# Minibinder interface with a DUF4411 family protein

The site on this DUF4411 family protein from Pseudomonadota posed a problem of mixed chemistry. Its helices carried acidic side chains right beside nonpolar ones, and its loops combined charged residues with an aromatic ring. A binder had to cover the greasy surface without stranding the charges around it.

Target sequence: MLVIDASSIIFAWDNYPIDQFPGLWEWLSSDIDKQNLSMSEVALEEVGAVCPECADWLVNQNIKNIHINERIIKTSKDIANLFGLKDHKFNGSGVDENDIFIIATAKVVGKGLISNEAEQPSPPKEIRNSKIPLVCKHPLVSVKCQNFLEHLKSSGAVFR

Starting binder, 64 residues: MSKKERKAKHKYLRAKRTQLLYEIDEDDISKDIDNMSEEELRKFLKRFFDDEDIEDIIEYKKNQ

Modelled complex:
Amino acid sequence: MLVIDASSIIFAWDNYPIDQFPGLWEWLSSDIDKQNLSMSEVALEEVGAVCPECADWLVNQNIKNIHINERIIKTSKDIANLFGLKDHKFNGSGVDENDIFIIATAKVVGKGLISNEAEQPSPPKEIRNSKIPLVCKHPLVSVKCQNFLEHLKSSGAVFR
Amino acid sequence: MSKKERKAKHKYLRAKRTQLLYEIDEDDISKDIDNMSEEELRKFLKRFFDDEDIEDIIEYKKNQ
């Protein structure tokens, strides 16, 4: 049972067109039906803003949409404080407010996160430049993070 | 909804989430974005967004 971020599903939609990769999208639809895949409402809204056809497909598959609640808000604030993000413009080098809400959603519901964001092999000079995988690894966050390909490989799915 | 309006709405929702995430005190700006004057809103947005995004957010709010 996993939460997927916006950029990961948008990347798949743009790079593996459903008309040319029907097996992949049938597998994802089955994954959604089994409740193995869900989205934060923040992520789904972001998909809708960037890629409305992808968002429509996800809605039509009845993907579970996890709404923001007070626990998610509190957890988001705690994560932002841990990473020194108060009063900073998001500069593209680290997690943004959407990323924080998505990670907090995964933590609150007790699920792992799918993100294609690159791992940081060395800690960034400034902690506010931490990206999704590094934020997830923090002991006070503790969200299992994997990329889309890792999720696919672990499923054992074969597309003929 | 037009592509321009969809993107402006997204920016507005990002501004709301930014305010919620960062505990901005009452002396600075404590009102819900929905209830801010244009001057108050510009002061808040300047801390977190560039000028193009600020104008898109302001225009979106005016048309609500």

All structures and binding effects here were computed predictions, and none was measured in an experiment. A script chose each swap and made it on the baseline, meaning the best design up to that point.

## The helical face of the target

The first mutant was L21M. In helix 1 of the binder, Leu21 lay against the target's Ser76, Ala80, Glu97, Ile100 and Phe101. Taken alone, the L21M variant was predicted to bind less tightly than the baseline, and it was dropped. Methionine kept target Glu97, Ile100 and Phe101 but lost Ser76 and Ala80. Branched leucine probably filled the width of this pocket better than an unbranched chain.

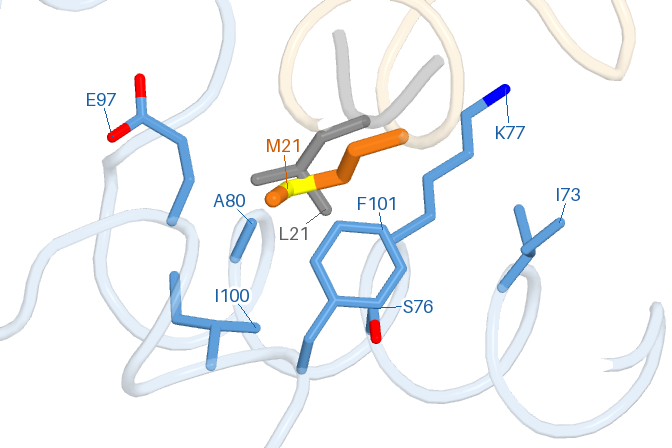
The L21M swap, with the old side chain in gray, the new one in orange, and target residues including Ser76, Ala80, Ile100 and Phe101 in blue. Each close-up shows one of several predicted models, with close polar atoms joined by dashes; the text follows the consensus of the predictions, so the two can differ.

R14Q replaced a helix 1 arginine that formed salt bridges with the target's Asp96 and Glu97. With R14Q, the binder's modelled hold on the target loosened, so Arg14 stayed. Glutamine hydrogen-bonded to target Asp96 and touched Phe90, while nearby contacts shifted. A neutral amide was likely a poor substitute for a positive charge beside these carboxylates.

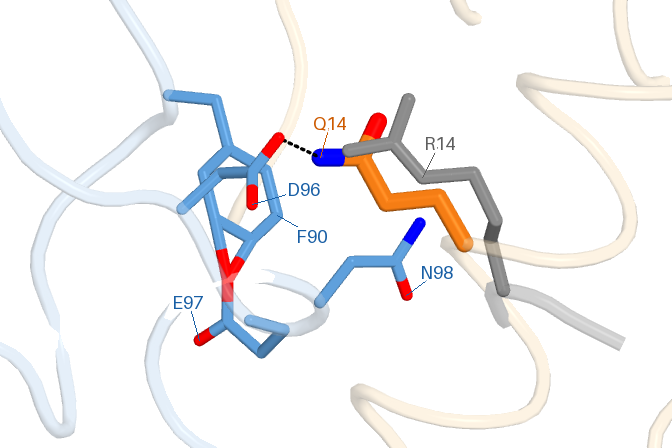
R14Q with target Phe90, Asp96, Glu97 and Asn98.

## The target loop from Leu85 to Phe90

F48L changed a residue in binder helix 2 that rested on the target's Asp87 and His88. Against the target, the F48L form performed worse than the baseline in the prediction and was set aside. Leucine touched target Phe90 instead, and binder Leu21 traded target Ala80 for Lys77. The smaller side chain may have been unable to cover the loop as a flat ring did.

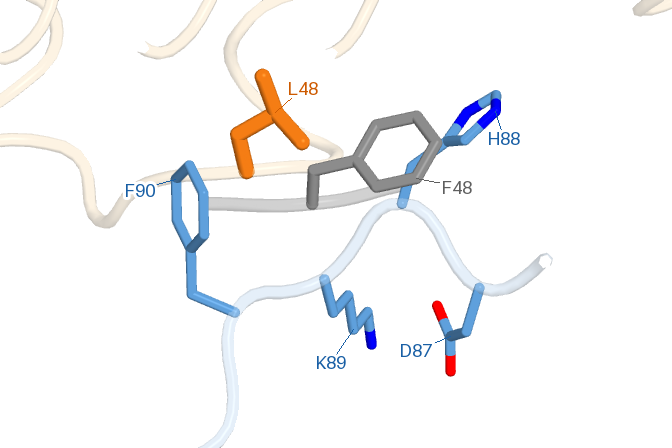
F48L with target Asp87, His88, Lys89 and Phe90.

Y22F removed the hydroxyl from binder Tyr22, a helix 1 residue that hydrogen-bonded to the backbone of target Leu85 and contacted Leu85, Lys86 and Phe90. On its own, Y22F was predicted to bind more tightly, and it became the baseline.

The new ring sat against target Ala80, Leu85 and Lys86. Target Phe90 now met binder Thr18 and Phe48, and it also formed a backbone-to-backbone hydrogen bond with Phe48. Losing the hydroxyl may have let the ring settle toward nonpolar surface and the loop close against both binder helices.

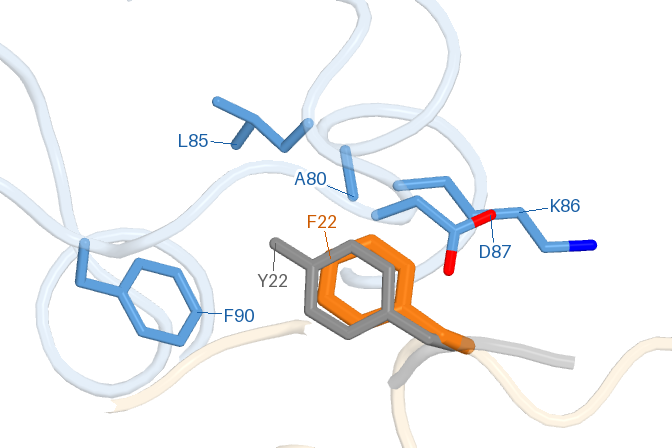
Y22F with target Ala80, Leu85, Lys86 and Phe90.

## Charged residues and the rim

K7R altered a lysine early in binder helix 1 that only grazed the target's Ala49. With K7R, the computed hold on the target was essentially unchanged, and Lys7 was retained. Arginine reached target Val50 but found no acidic partner, which may explain why the choice of cation mattered little at this edge.

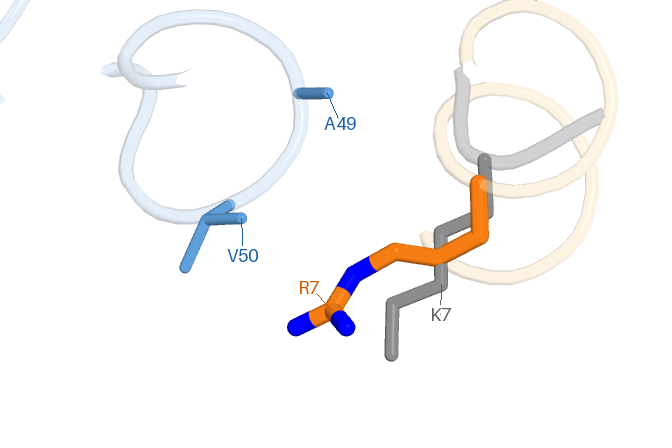
K7R with target Ala49 and Val50.

R47K changed the helix 2 arginine that formed a salt bridge with target Asp87. The R47K form was predicted to perform on a par with the baseline and was not adopted. Lysine only brushed target Asp87, His88 and Lys89, and binder Leu21 lost touch with target Ile100. The salt bridge apparently added little, as is common for ion pairs exposed to water.

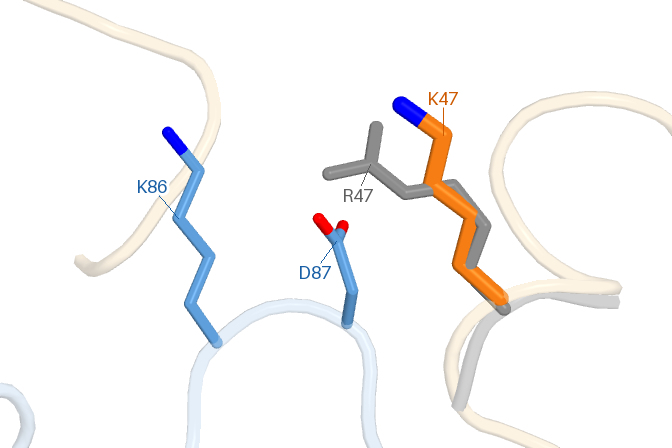
R47K with target Lys86 and Asp87.

H10R replaced binder His10 in helix 1, which hydrogen-bonded to target Glu45 and lay against Glu45, Glu46 and Ala49. This variant was expected to bind less tightly than the baseline, so histidine stayed. Arginine made a salt bridge to target Glu46 but gave up the histidine's other contacts. Farther away, binder Arg17 lost its hydrogen bond to target Asn98, and binder Thr18 and Phe48 lost their contact and backbone bond, respectively, with target Phe90. The longer side chain may have nudged the whole binder out of position.

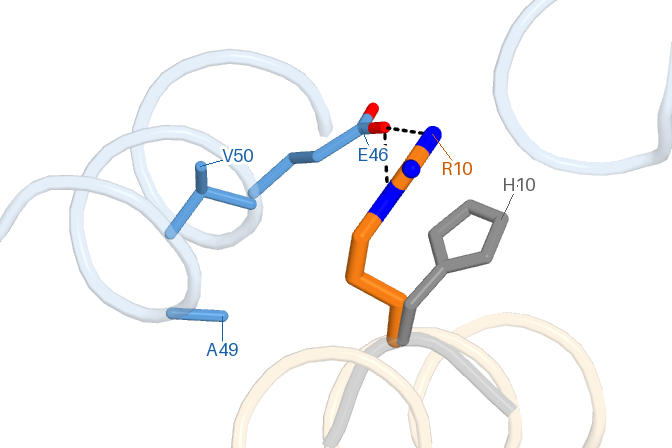
H10R with target Glu46, Ala49 and Val50, with the old binder laid onto the new pose.

## The middle of the interface and the adjoining loop

F22K put a lysine in place of the binder ring that contacted target Ala80, Leu85 and Lys86. With F22K, the predicted hold loosened greatly, and the swap was rejected. Lysine hydrogen-bonded to the backbone of target Leu85 and His88 and touched Lys86 and Phe90. However, it no longer reached Ala80, and binder Arg47 and Phe48 both lost target Asp87. The new polar bonds probably could not make up for the ring's broad nonpolar face.

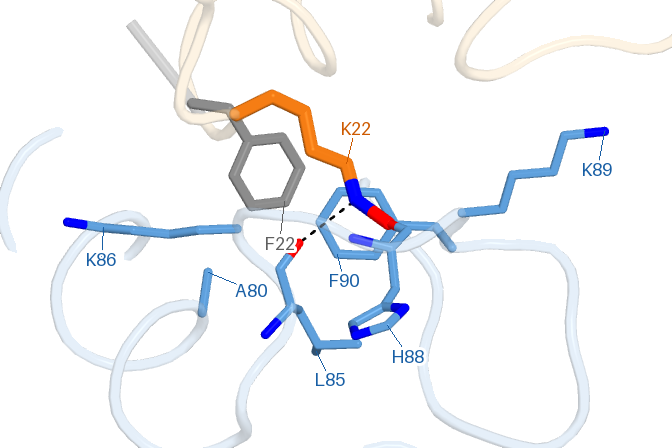
F22K with target Ala80, Leu85, Lys86, His88 and Phe90.

L20M changed a helix 1 leucine that, in this baseline's model, made only glancing contact with target Ile73, Lys77 and Phe101. The L20M form performed about as well as the baseline in the calculation, and Leu20 remained. Methionine leaned on target Phe101. This position seemed to border the nonpolar patch, where exact shape counted for little.

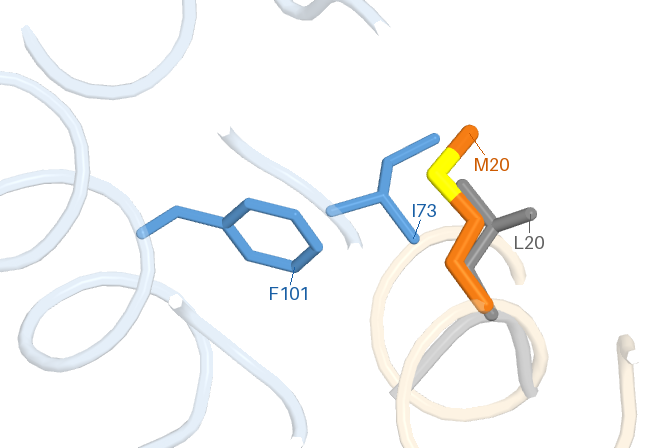
L20M with target Ile73 and Phe101.

F48L was then tested on the baseline carrying Phe22. Here binder Phe48 contacted target Asp87 and Phe90 and shared a backbone hydrogen bond with Phe90. The variant was predicted to bind far less tightly and was discarded. Leucine merely skimmed target His88 and Lys89, and binder Phe22 slipped off target Ala80, although binder Asp50 gained a salt bridge to target Lys89. The penalty was larger than before, perhaps because the ring now supported a closer fit to the loop.

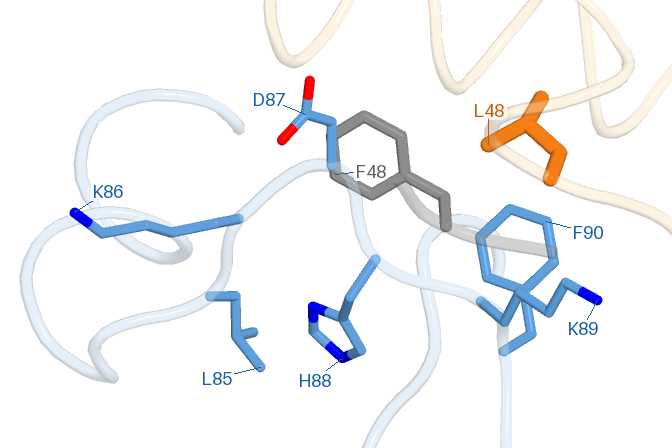
F48L in the Phe22 background, with target Asp87, His88, Lys89 and Phe90.

F22G removed the binder side chain that lay against target Ala80, Leu85 and Lys86. With F22G, the modelled hold weakened sharply, so Phe22 was kept. The binder could not be placed reliably on the target, leaving no contacts to interpret. On general grounds, glycine would have left the ring's space empty and could also have destabilized the helix.

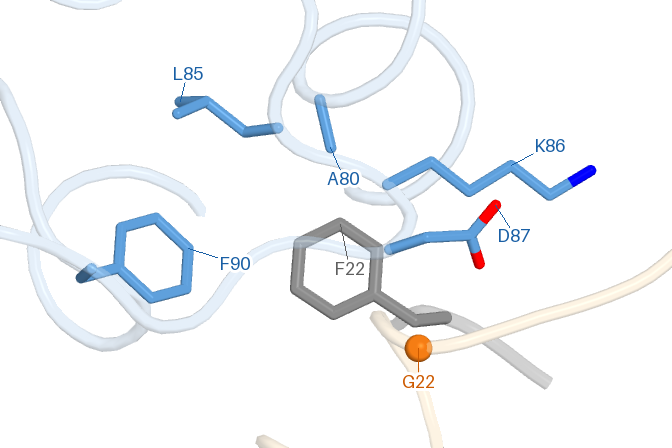
F22G with target Ala80, Leu85, Lys86 and Phe90.

R17K altered binder Arg17 in helix 1, which touched target Val42 and Phe101, formed a salt bridge with Glu45 and hydrogen-bonded to Asn98. The R17K form was computed to perform worse than the baseline and was not carried forward. Lysine kept the salt bridge and the nonpolar contacts and added target Glu97, but it lost Asn98. Binder Thr18's contact and Phe48's backbone bond with target Phe90 also disappeared. Charge alone seemed insufficient, probably because arginine's forked tip could serve several polar partners at once.

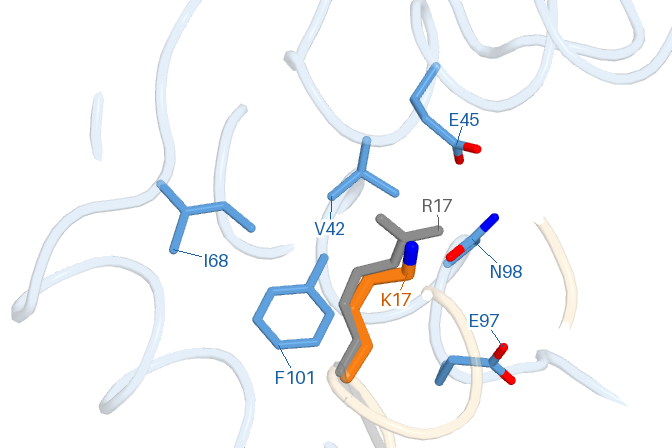
R17K with target Val42, Glu45, Glu97, Asn98 and Phe101.

F22I offered an aliphatic side chain to target Ala80, Leu85 and Lys86 in place of the binder's phenylalanine. Taken alone, F22I was predicted to bind much less tightly, and the baseline stood. Isoleucine made no lasting contact with the target, and binder His10 shifted from target Glu45 and Ala49 to a hydrogen bond with Glu46. Together with the other swaps at this position, this suggested a need for the reach and flat shape of a ring, beyond hydrophobicity alone.

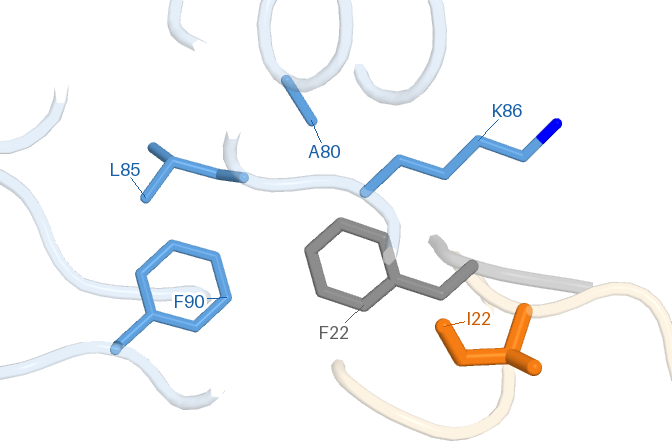
F22I with target Ala80, Leu85, Lys86 and Phe90.

F48Y added a hydroxyl to binder Phe48, which lay against target Asp87 and Phe90 and bonded to the Phe90 backbone. With F48Y, the predicted hold tightened, and this mutant became the baseline. Tyrosine preserved those interactions, touched target Lys86 and hydrogen-bonded to the backbone of Asp87. It likely helped by keeping the ring while giving the loop's main chain a polar partner. Binder Glu23 also ended up near target Asp87, a like charge.

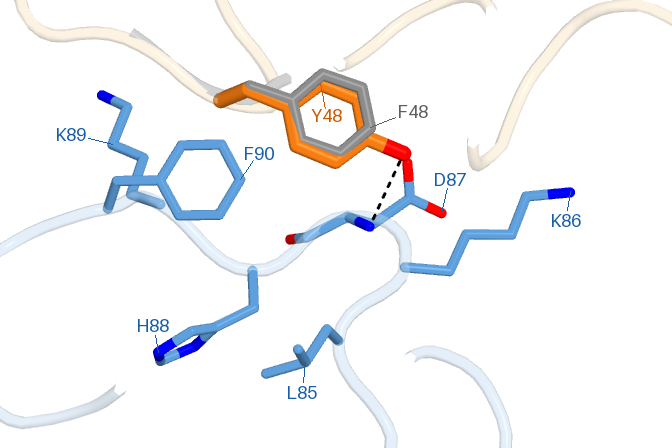
F48Y with target Lys86, Asp87, His88 and Phe90.

## Flanking positions on binder helix 1

L20I changed binder Leu20, which in the Tyr48 baseline rested on target Ile73 and Phe101. The L20I form was predicted to perform on a par with the baseline and was not kept. Isoleucine touched the same residues, again suggesting tolerance for similar nonpolar side chains. Backbone hydrogen bonds appeared from binder Lys46 and Phe49 to target Lys89, without an evident benefit.

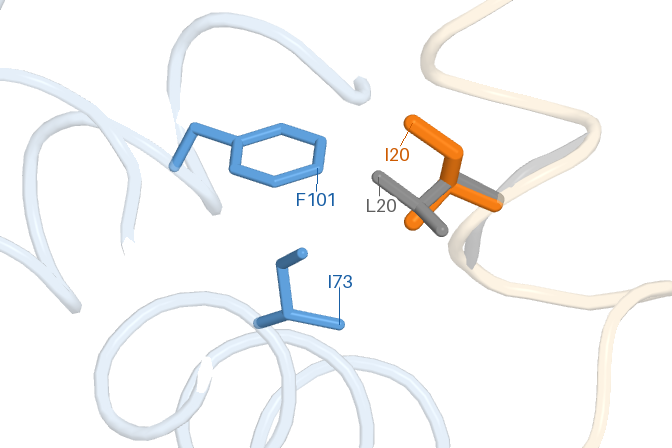
L20I with target Ile73 and Phe101.

E23D shortened the binder glutamate that sat close to the negative charge of target Asp87. The variant was expected to bind about as tightly as the baseline, so Glu23 stayed. Aspartate had no persistent contact with the target. Any repulsion it relieved was probably small.

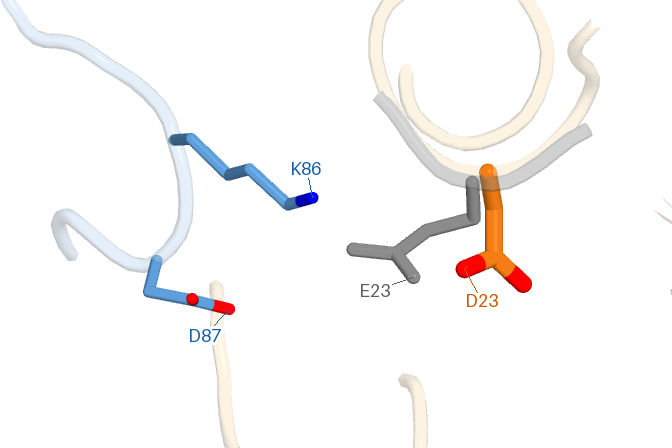
E23D with target Lys86 and Asp87.

## What the target wanted from a binder

The best design carried Y22F and F48Y. It was predicted to bind far better than the starting binder, and its interface was modelled with confidence.

Final sequence: MSKKERKAKHKYLRAKRTQLLFEIDEDDISKDIDNMSEEELRKFLKRYFDDEDIEDIIEYKKNQ

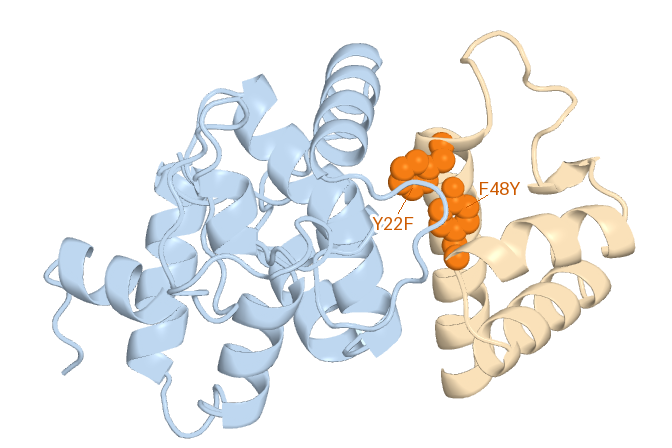
The whole final complex, with the target in pale blue, the binder in pale orange and the side chains that differ from the start as orange spheres.

At the target's loop, the predictions favored a pair of aromatic binder residues. Position 22 did best with phenylalanine against target Ala80, Leu85 and Lys86, and position 48 with tyrosine, which lay along the loop and bonded to its backbone. The same hydroxyl was therefore favored at one position and disfavored at the other. Lysine, glycine or isoleucine at 22 and leucine at 48 were the choices most to avoid.

On the target's helices, the predictions favored binder Leu21 in the pocket by target Ile100 and Phe101, Arg14 facing Asp96 and Glu97, Arg17 spanning Glu45 and Asn98, and the compact His10 beside Glu45. Neutralizing position 14 was unfavorable, and so were seemingly mild changes of shape at 17 and 21 and a longer side chain at 10. Binder positions 7, 20, 23 and 47 tolerated the conservative swaps tested, with no clear predicted gain.